# Fitting a Helical Minibinder to Ribosomal Protein uL24

How do you hold on to a surface made mostly of loops and studded with positive charge? Its arginines and lysines offer salt bridges, but they also have long hydrocarbon stems, and between them lie exposed backbone groups and small nonpolar patches. That was the problem posed by this site on large ribosomal subunit protein uL24 from Methylorubrum extorquens.

The target sequence: MAAKIKKGDTVVVLTGRDAGRSGEVIQVMPKEDKAFVRGVNLVKKHQRQTQNQEGGIISKEAAIQLSNIAVADANGKPTRVGFRILDDGRKVRFAKTTGDQIDG

The starting binder, 63 residues long, faced it with two helices: SEAEEVLEAIEIVSAYTLRLIRRLERSGEDNDELIDRIMDISYNIINELRRLEAEAEEEEESQ

Predicted structure:
Amino acid sequence: MAAKIKKGDTVVVLTGRDAGRSGEVIQVMPKEDKAFVRGVNLVKKHQRQTQNQEGGIISKEAAIQLSNIAVADANGKPTRVGFRILDDGRKVRFAKTTGDQIDG
Amino acid sequence: SEAEEVLEAIEIVSAYTLRLIRRLERSGEDNDELIDRIMDISYNIINELRRLEAEAEEEEESQ
Repeated sequence: MAAKIKKGDTVVVLTGRDAGRSGEVIQVMPKEDKAFVRGVNLVKKHQRQTQNQEGGIISKEAAIQLSNIAVADANGKPTRVGFRILDDGRKVRFAKTTGDQIDG
Repeated sequence: SEAEEVLEAIEIVSAYTLRLIRRLERSGEDNDELIDRIMDISYNIINELRRLEAEAEEEEESQ
């Protein structure tokens, strides 16, 4: 099945403390059904000091389940994703709410 | 605090919305329009709660 959420997509969080927040997908982990979204699901980590970095507590994105995010449509609202085949044979994603094509 | 209570409300609303959407998806009926409308309504509610949360945090920091 074609991927509904890809790296670089703008997504809206559907549930949790970050519900309603938007962010860009940094990385998708398709086998784990998870993704990292910039500025979303921040957790505090103890970072060990290295020669190039001061140690301490930092905020870093934890993985979030793909089922808990949705692609943002042109209006910035969460949408479900459909697929269509273009005249040139390409399979592209579209936003079900607006009908707008998501892939360029 | 007021801000923390609003954040809890966001979590409750979002969890119920997602549970409802999942139930409609599992029903086997064509609920696409209903699901889309529920997502839109929930998103609007959550945005309002986020505005209230931000206002509460600003008031607490100002006073």

Each round tried a substitution on the working design, the best binder so far. Every structure and outcome here came from a structural model, so take them as plausible but untested predictions.

## Round 1: Y43R

We began with Y43R in the binder's second helix. Tyr43 lay against the target's Val12, Lys77 and Pro78 and hydrogen-bonded to the backbone of Gly76.

The binder bearing Y43R was predicted to engage the target far less tightly than the starting design, which stayed in place. No reliable bound structure emerged. Presumably a flexible cation beside Lys77 was a poor replacement for a flat ring.

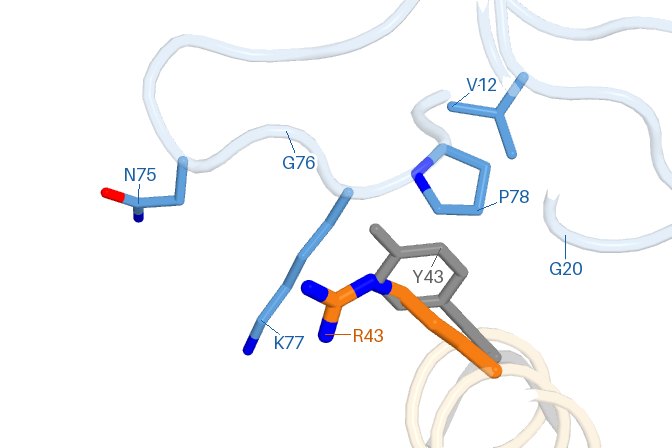
Y43R near the target's Val12, Gly76, Lys77 and Pro78, with the old side chain gray, the new one orange and target residues blue. Here and below, any dashes link polar atoms that lie close in one sampled model; the text follows the consensus of the predictions, so the two can differ.

## Round 2: M39K

One turn away, M39K replaced a methionine that rested on the target's Pro78, Thr79 and Arg80.

Think of M39K as a large downgrade to predicted binding; it was dropped. The model could not settle on a complex. Lysine has similar reach, but probably brought an unwelcome charge to a nonpolar contact beside Arg80.

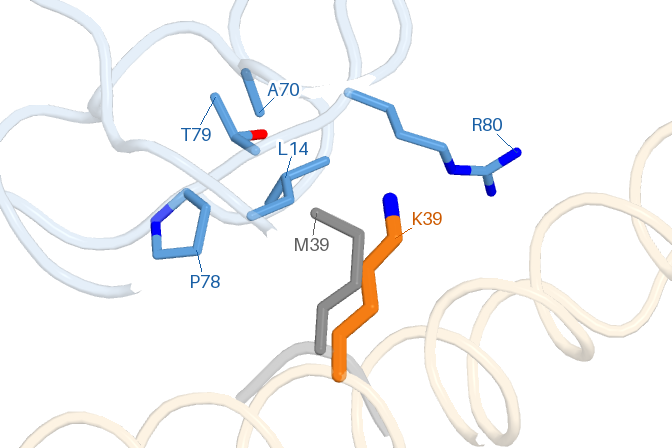
M39K laid onto the earlier design's pose, near the target's Pro78, Thr79 and Arg80.

## Round 3: D36Q

D36Q changed a second-helix aspartate that formed a salt bridge with the target's Arg80.

Carrying D36Q, the binder was expected to attach more firmly, and this became the working design. Gln36 hydrogen-bonded to the target backbone at Pro78 and Arg80 and packed against Arg80 and Thr97. Elsewhere, the binder's Glu25 gained a salt bridge to Arg80, while its Asp32 lost a backbone hydrogen bond to that residue and its Asp40 lost a bridge to Lys77. The longer, neutral amide apparently gripped the loop itself, leaving other acids to meet the charge.

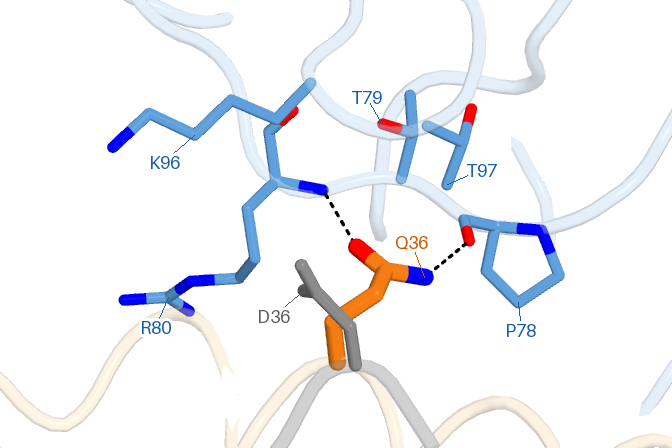
D36Q beside the target's Pro78, Arg80 and Thr97.

## Round 4: I35D

Next door, I35D put an acid where the binder's Ile35 leaned on the target's Arg80.

Versus the working design, the I35D variant was probably the weaker binder, and was set aside. Yet Asp35 kept the contact and added a salt bridge, and the binder's Arg22 gained a hydrogen bond to the Ser67 backbone. Perhaps these could not repay the loss of hydrocarbon bulk.

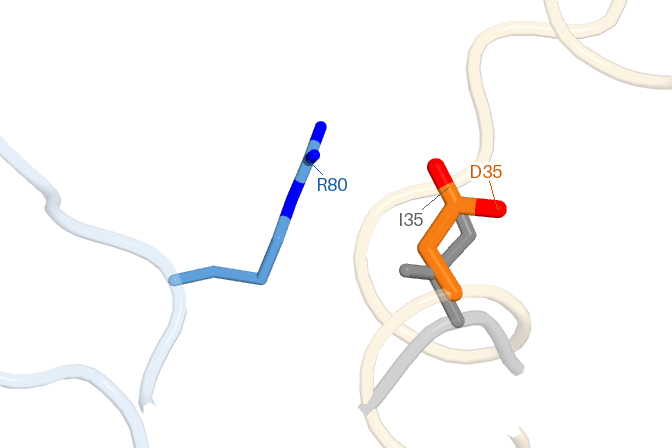
I35D beside the target's Arg80.

## Round 5: Q36E

Q36E altered the new glutamine, which bonded to the target backbone at Pro78 and Arg80 and touched Thr97.

With Q36E, the modelled association seemed to deteriorate, so glutamine stayed. Glu36 kept its hold on Arg80 and touched Lys96, and the binder's Asp40 regained its bridge to Lys77, but the Pro78 bond and Thr97 contact disappeared. The two side chains are almost the same shape, so the likely difference was that an amide can donate a hydrogen bond to a backbone carbonyl, whereas a carboxylate cannot.

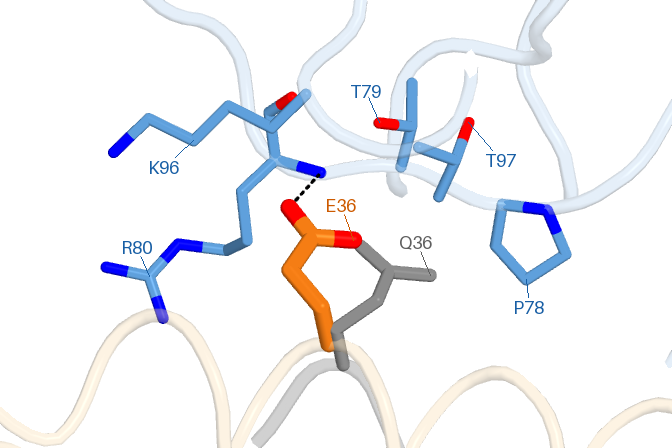
Q36E among the target's Pro78, Arg80, Lys96 and Thr97.

## Round 6: I35T

I35T returned to the isoleucine resting on the target's Arg80, this time with a smaller, polar, branched residue.

The computed result was a binder that engaged less tightly than the working design, so Ile35 remained. Thr35 still touched Arg80 and the binder's Arg22 again reached the Ser67 backbone, but its Met39 lost contact with Arg80. Both replacements at 35 suggested a preference for a larger nonpolar side chain.

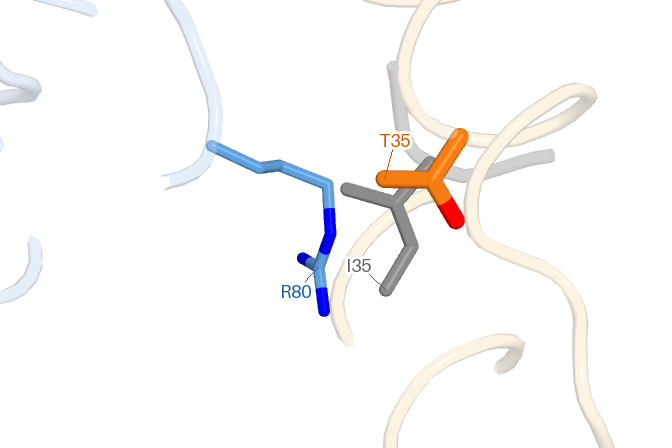
I35T beside the target's Arg80.

## Round 7: M39A

M39A cut back to a methyl group the binder's methionine that spanned the target's Pro78, Thr79 and Arg80.

Count M39A as a major downgrade in predicted binding, and another variant discarded. It yielded no trustworthy complex. Alanine carries no charge, so charge alone could not explain both results at 39; the position seemed to need length and nonpolar character together.

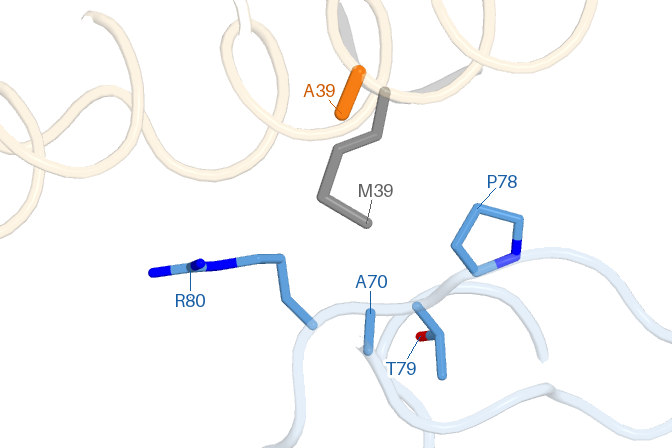
M39A laid onto the earlier design's pose, near the target's Pro78, Thr79 and Arg80.

## Round 8: E11I

On the first helix, E11I replaced a glutamate that both packed against the target's Arg17 and formed a salt bridge with it.

Carrying E11I, the binder was predicted to attach more firmly, and it took over as the working design. Ile11 kept the packing, the binder's Leu7 joined it on Arg17, and the backbone of its Ala15 hydrogen-bonded to the target's Thr15. Covering the arginine's stem may have been worth more than a water-exposed ion pair.

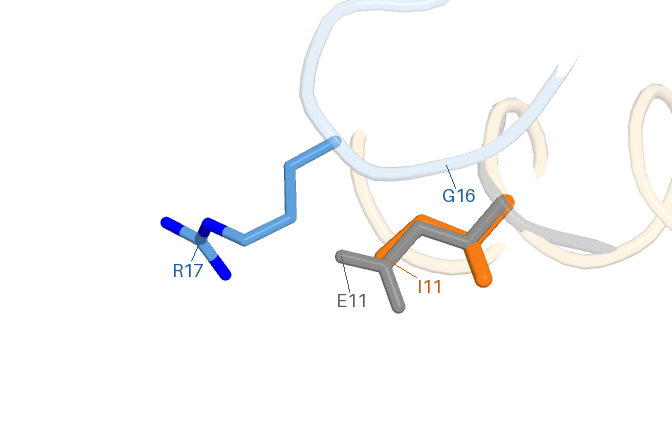
E11I beside the target's Gly16 and Arg17.

## Round 9: I46A

I46A shortened a second-helix isoleucine that sat against the target's Ala19.

Versus the working design, the I46A variant was probably much the weaker binder, and was not kept. Ala46 still touched Ala19, and the binder's Arg50 now packed on Arg21. Those contacts did not explain so large a drop, though the smaller residue may have left a gap.

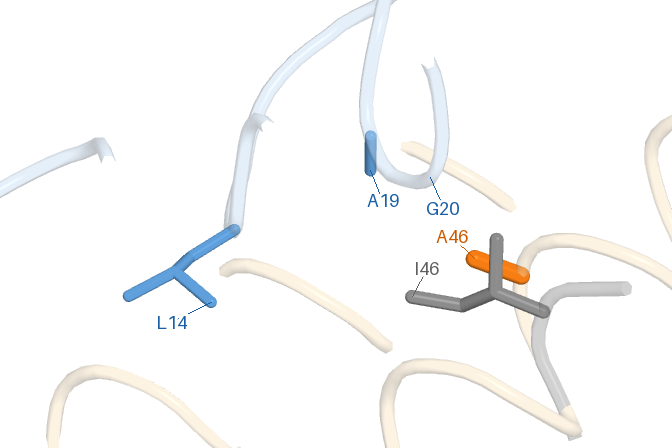
I46A near the target's Leu14, Ala19 and Gly20.

## Round 10: D32E

D32E lengthened the binder's Asp32, which by then packed on the target's Arg80 and formed salt bridges with both Arg80 and Lys96.

With D32E, the predicted association seemed to deteriorate sharply, so aspartate stayed. No dependable binding arrangement was found. Since the charge was unchanged, one extra methylene may have put the carboxylate out of position for its two partners.

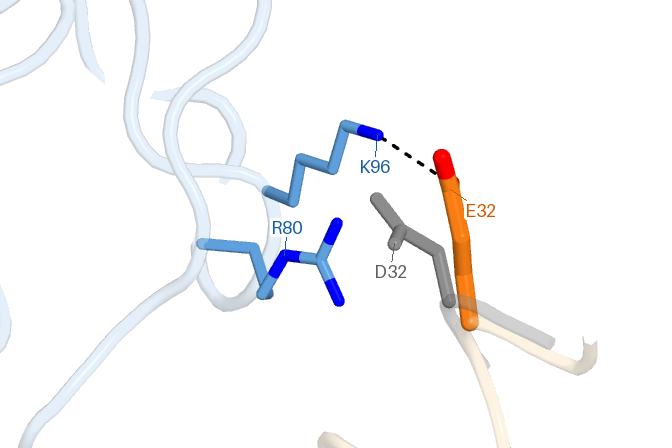
D32E near the target's Arg80 and Lys96.

## Round 11: E25L

E25L exchanged the first-helix glutamate paired with the target's Arg80 for a nonpolar residue.

The binder bearing E25L was expected to engage far less tightly than the working design, which stood. The model could not place it with confidence. Unlike the bridge to Arg17, this one seemed to matter, so swapping acids for hydrocarbons was no general recipe.

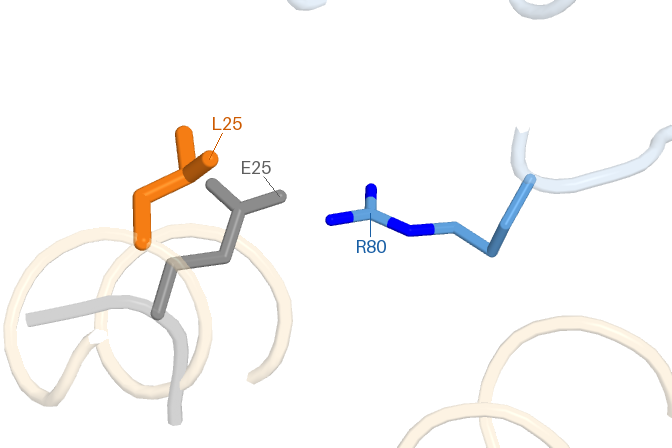
E25L laid onto the earlier design's pose, near the target's Arg80.

## Round 12: L7Q

L7Q made a polar residue of the binder's Leu7, which lay against the target's Arg17.

Think of L7Q as roughly neutral for predicted binding; the working design kept leucine. Gln7 made no lasting contact with the target, and the binder's Ala15 lost its bond to Thr15. Neither interaction, it appeared, contributed much.

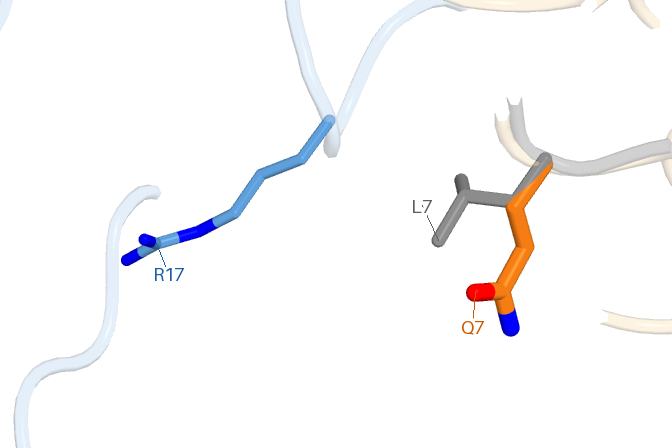
L7Q near the target's Arg17.

## Round 13: Y43I

Y43I put a branched hydrocarbon in place of the binder's tyrosine, which covered the target's Val12, Lys77 and Pro78 and bonded to the Gly76 backbone.

Carrying Y43I, the binder was predicted to attach much less firmly, and tyrosine was retained. No convincing complex formed in the model. Nonpolar character alone seemed insufficient, although neither replacement told us whether the ring or its hydroxyl mattered more.

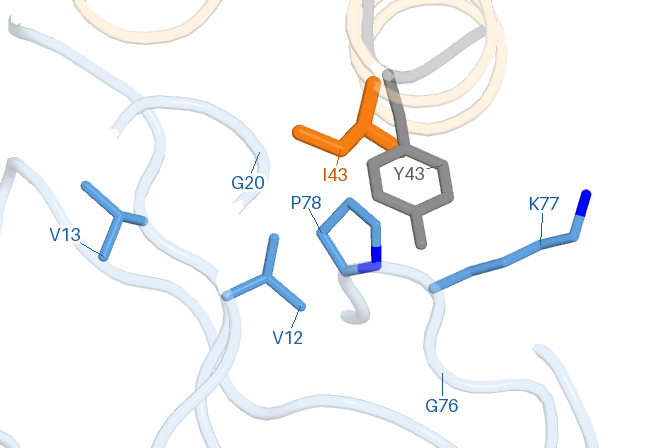
Y43I near the target's Val12, Gly76, Lys77 and Pro78.

## Round 14: S14Y

S14Y enlarged a first-helix serine that nestled against the target's Thr15, hydrogen-bonding to it and to the backbone of Gly16.

Versus the working design, S14Y probably gave a far weaker binder, and it was rejected. Its placement on the target was uncertain. Most likely the ring was too large for so close an approach and disrupted the serine's hydrogen bonds.

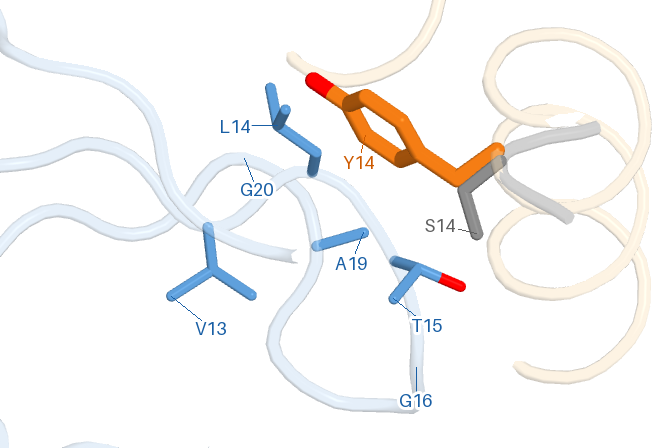
S14Y near the target's Leu14, Thr15 and Gly16.

## Round 15: L18M

One turn along, L18M changed a leucine that touched the target's Thr15 and Asn68.

With L18M, the modelled association seemed to improve, giving a new working design. Met18 kept Thr15 and traded Asn68 for the target's Leu14, while the binder's Ala15 lost its bond to Thr15. The flexible, unbranched chain plausibly reached a better nonpolar partner.

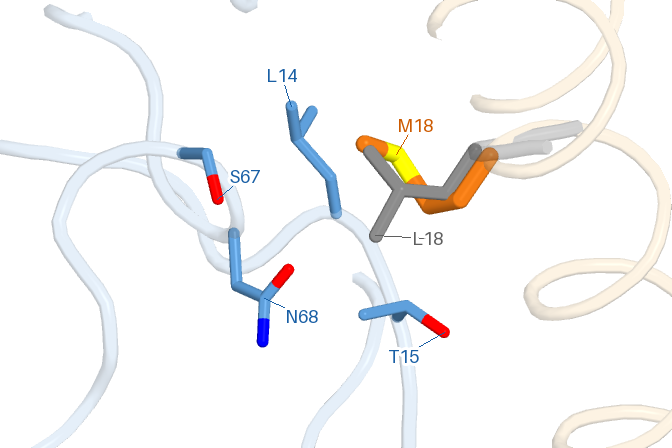
L18M among the target's Leu14, Thr15 and Asn68.

## Round 16: Y43R

Y43R was tried again, now alongside Ile11, Met18 and Gln36. The binder's Tyr43 still lay on the target's Val12, Lys77 and Pro78 and bonded to the Gly76 backbone.

This variant was predicted to engage far less tightly than the working design and was not adopted. Again there was no credible bound structure, suggesting that gains elsewhere could not make up for the tyrosine.

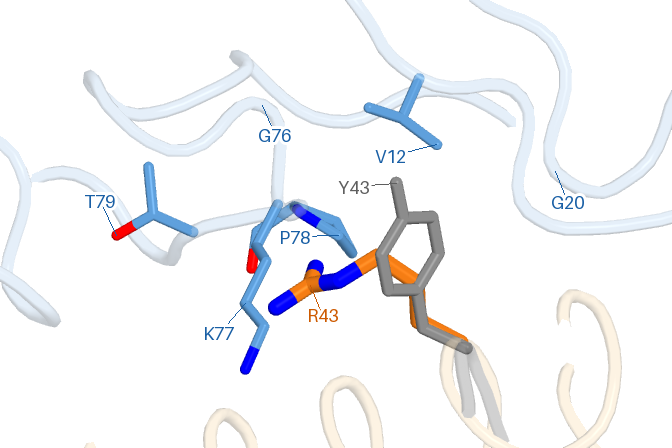
Y43R laid onto the earlier design's pose, near the target's Val12, Gly76, Lys77 and Pro78.

## What this target wants

The best design combined D36Q, E11I and L18M. It had a confidently modelled interface and was predicted to bind far better than the start.

Its sequence: SEAEEVLEAIIIVSAYTMRLIRRLERSGEDNDELIQRIMDISYNIINELRRLEAEAEEEEESQ

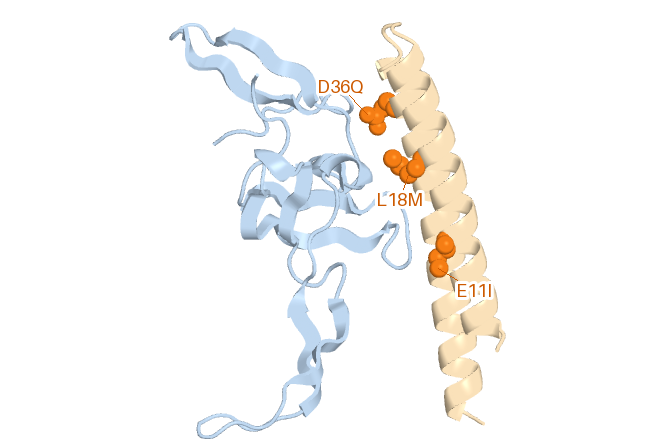
The final complex, with the target pale blue, the binder pale orange and side chains that differ from the start as orange spheres.

On the binder's second helix, the predictions favored tyrosine at 43 over the target's Val12, Lys77 and Pro78, methionine at 39 along Pro78 to Arg80, and isoleucine's bulk at 35 and 46. Position 36 did best with an amide that could bond to the loop backbone. The target's Arg80 was the hub, with its charge met by the binder's Glu25 and the short Asp32.

On the first helix, they favored a small hydrogen-bonding serine at 14 and nonpolar side chains at 11 and 18, against the target's Arg17 and Leu14 respectively. Position 7 tolerated a polar residue.

They argued against positive charges at 39 and 43, shrinking the main packing residues, crowding 14, lengthening the acid at 32 or removing the one at 25. Nor did they reward acids everywhere on this basic surface: at 11, 35 and 36, a neutral side chain was predicted to do better.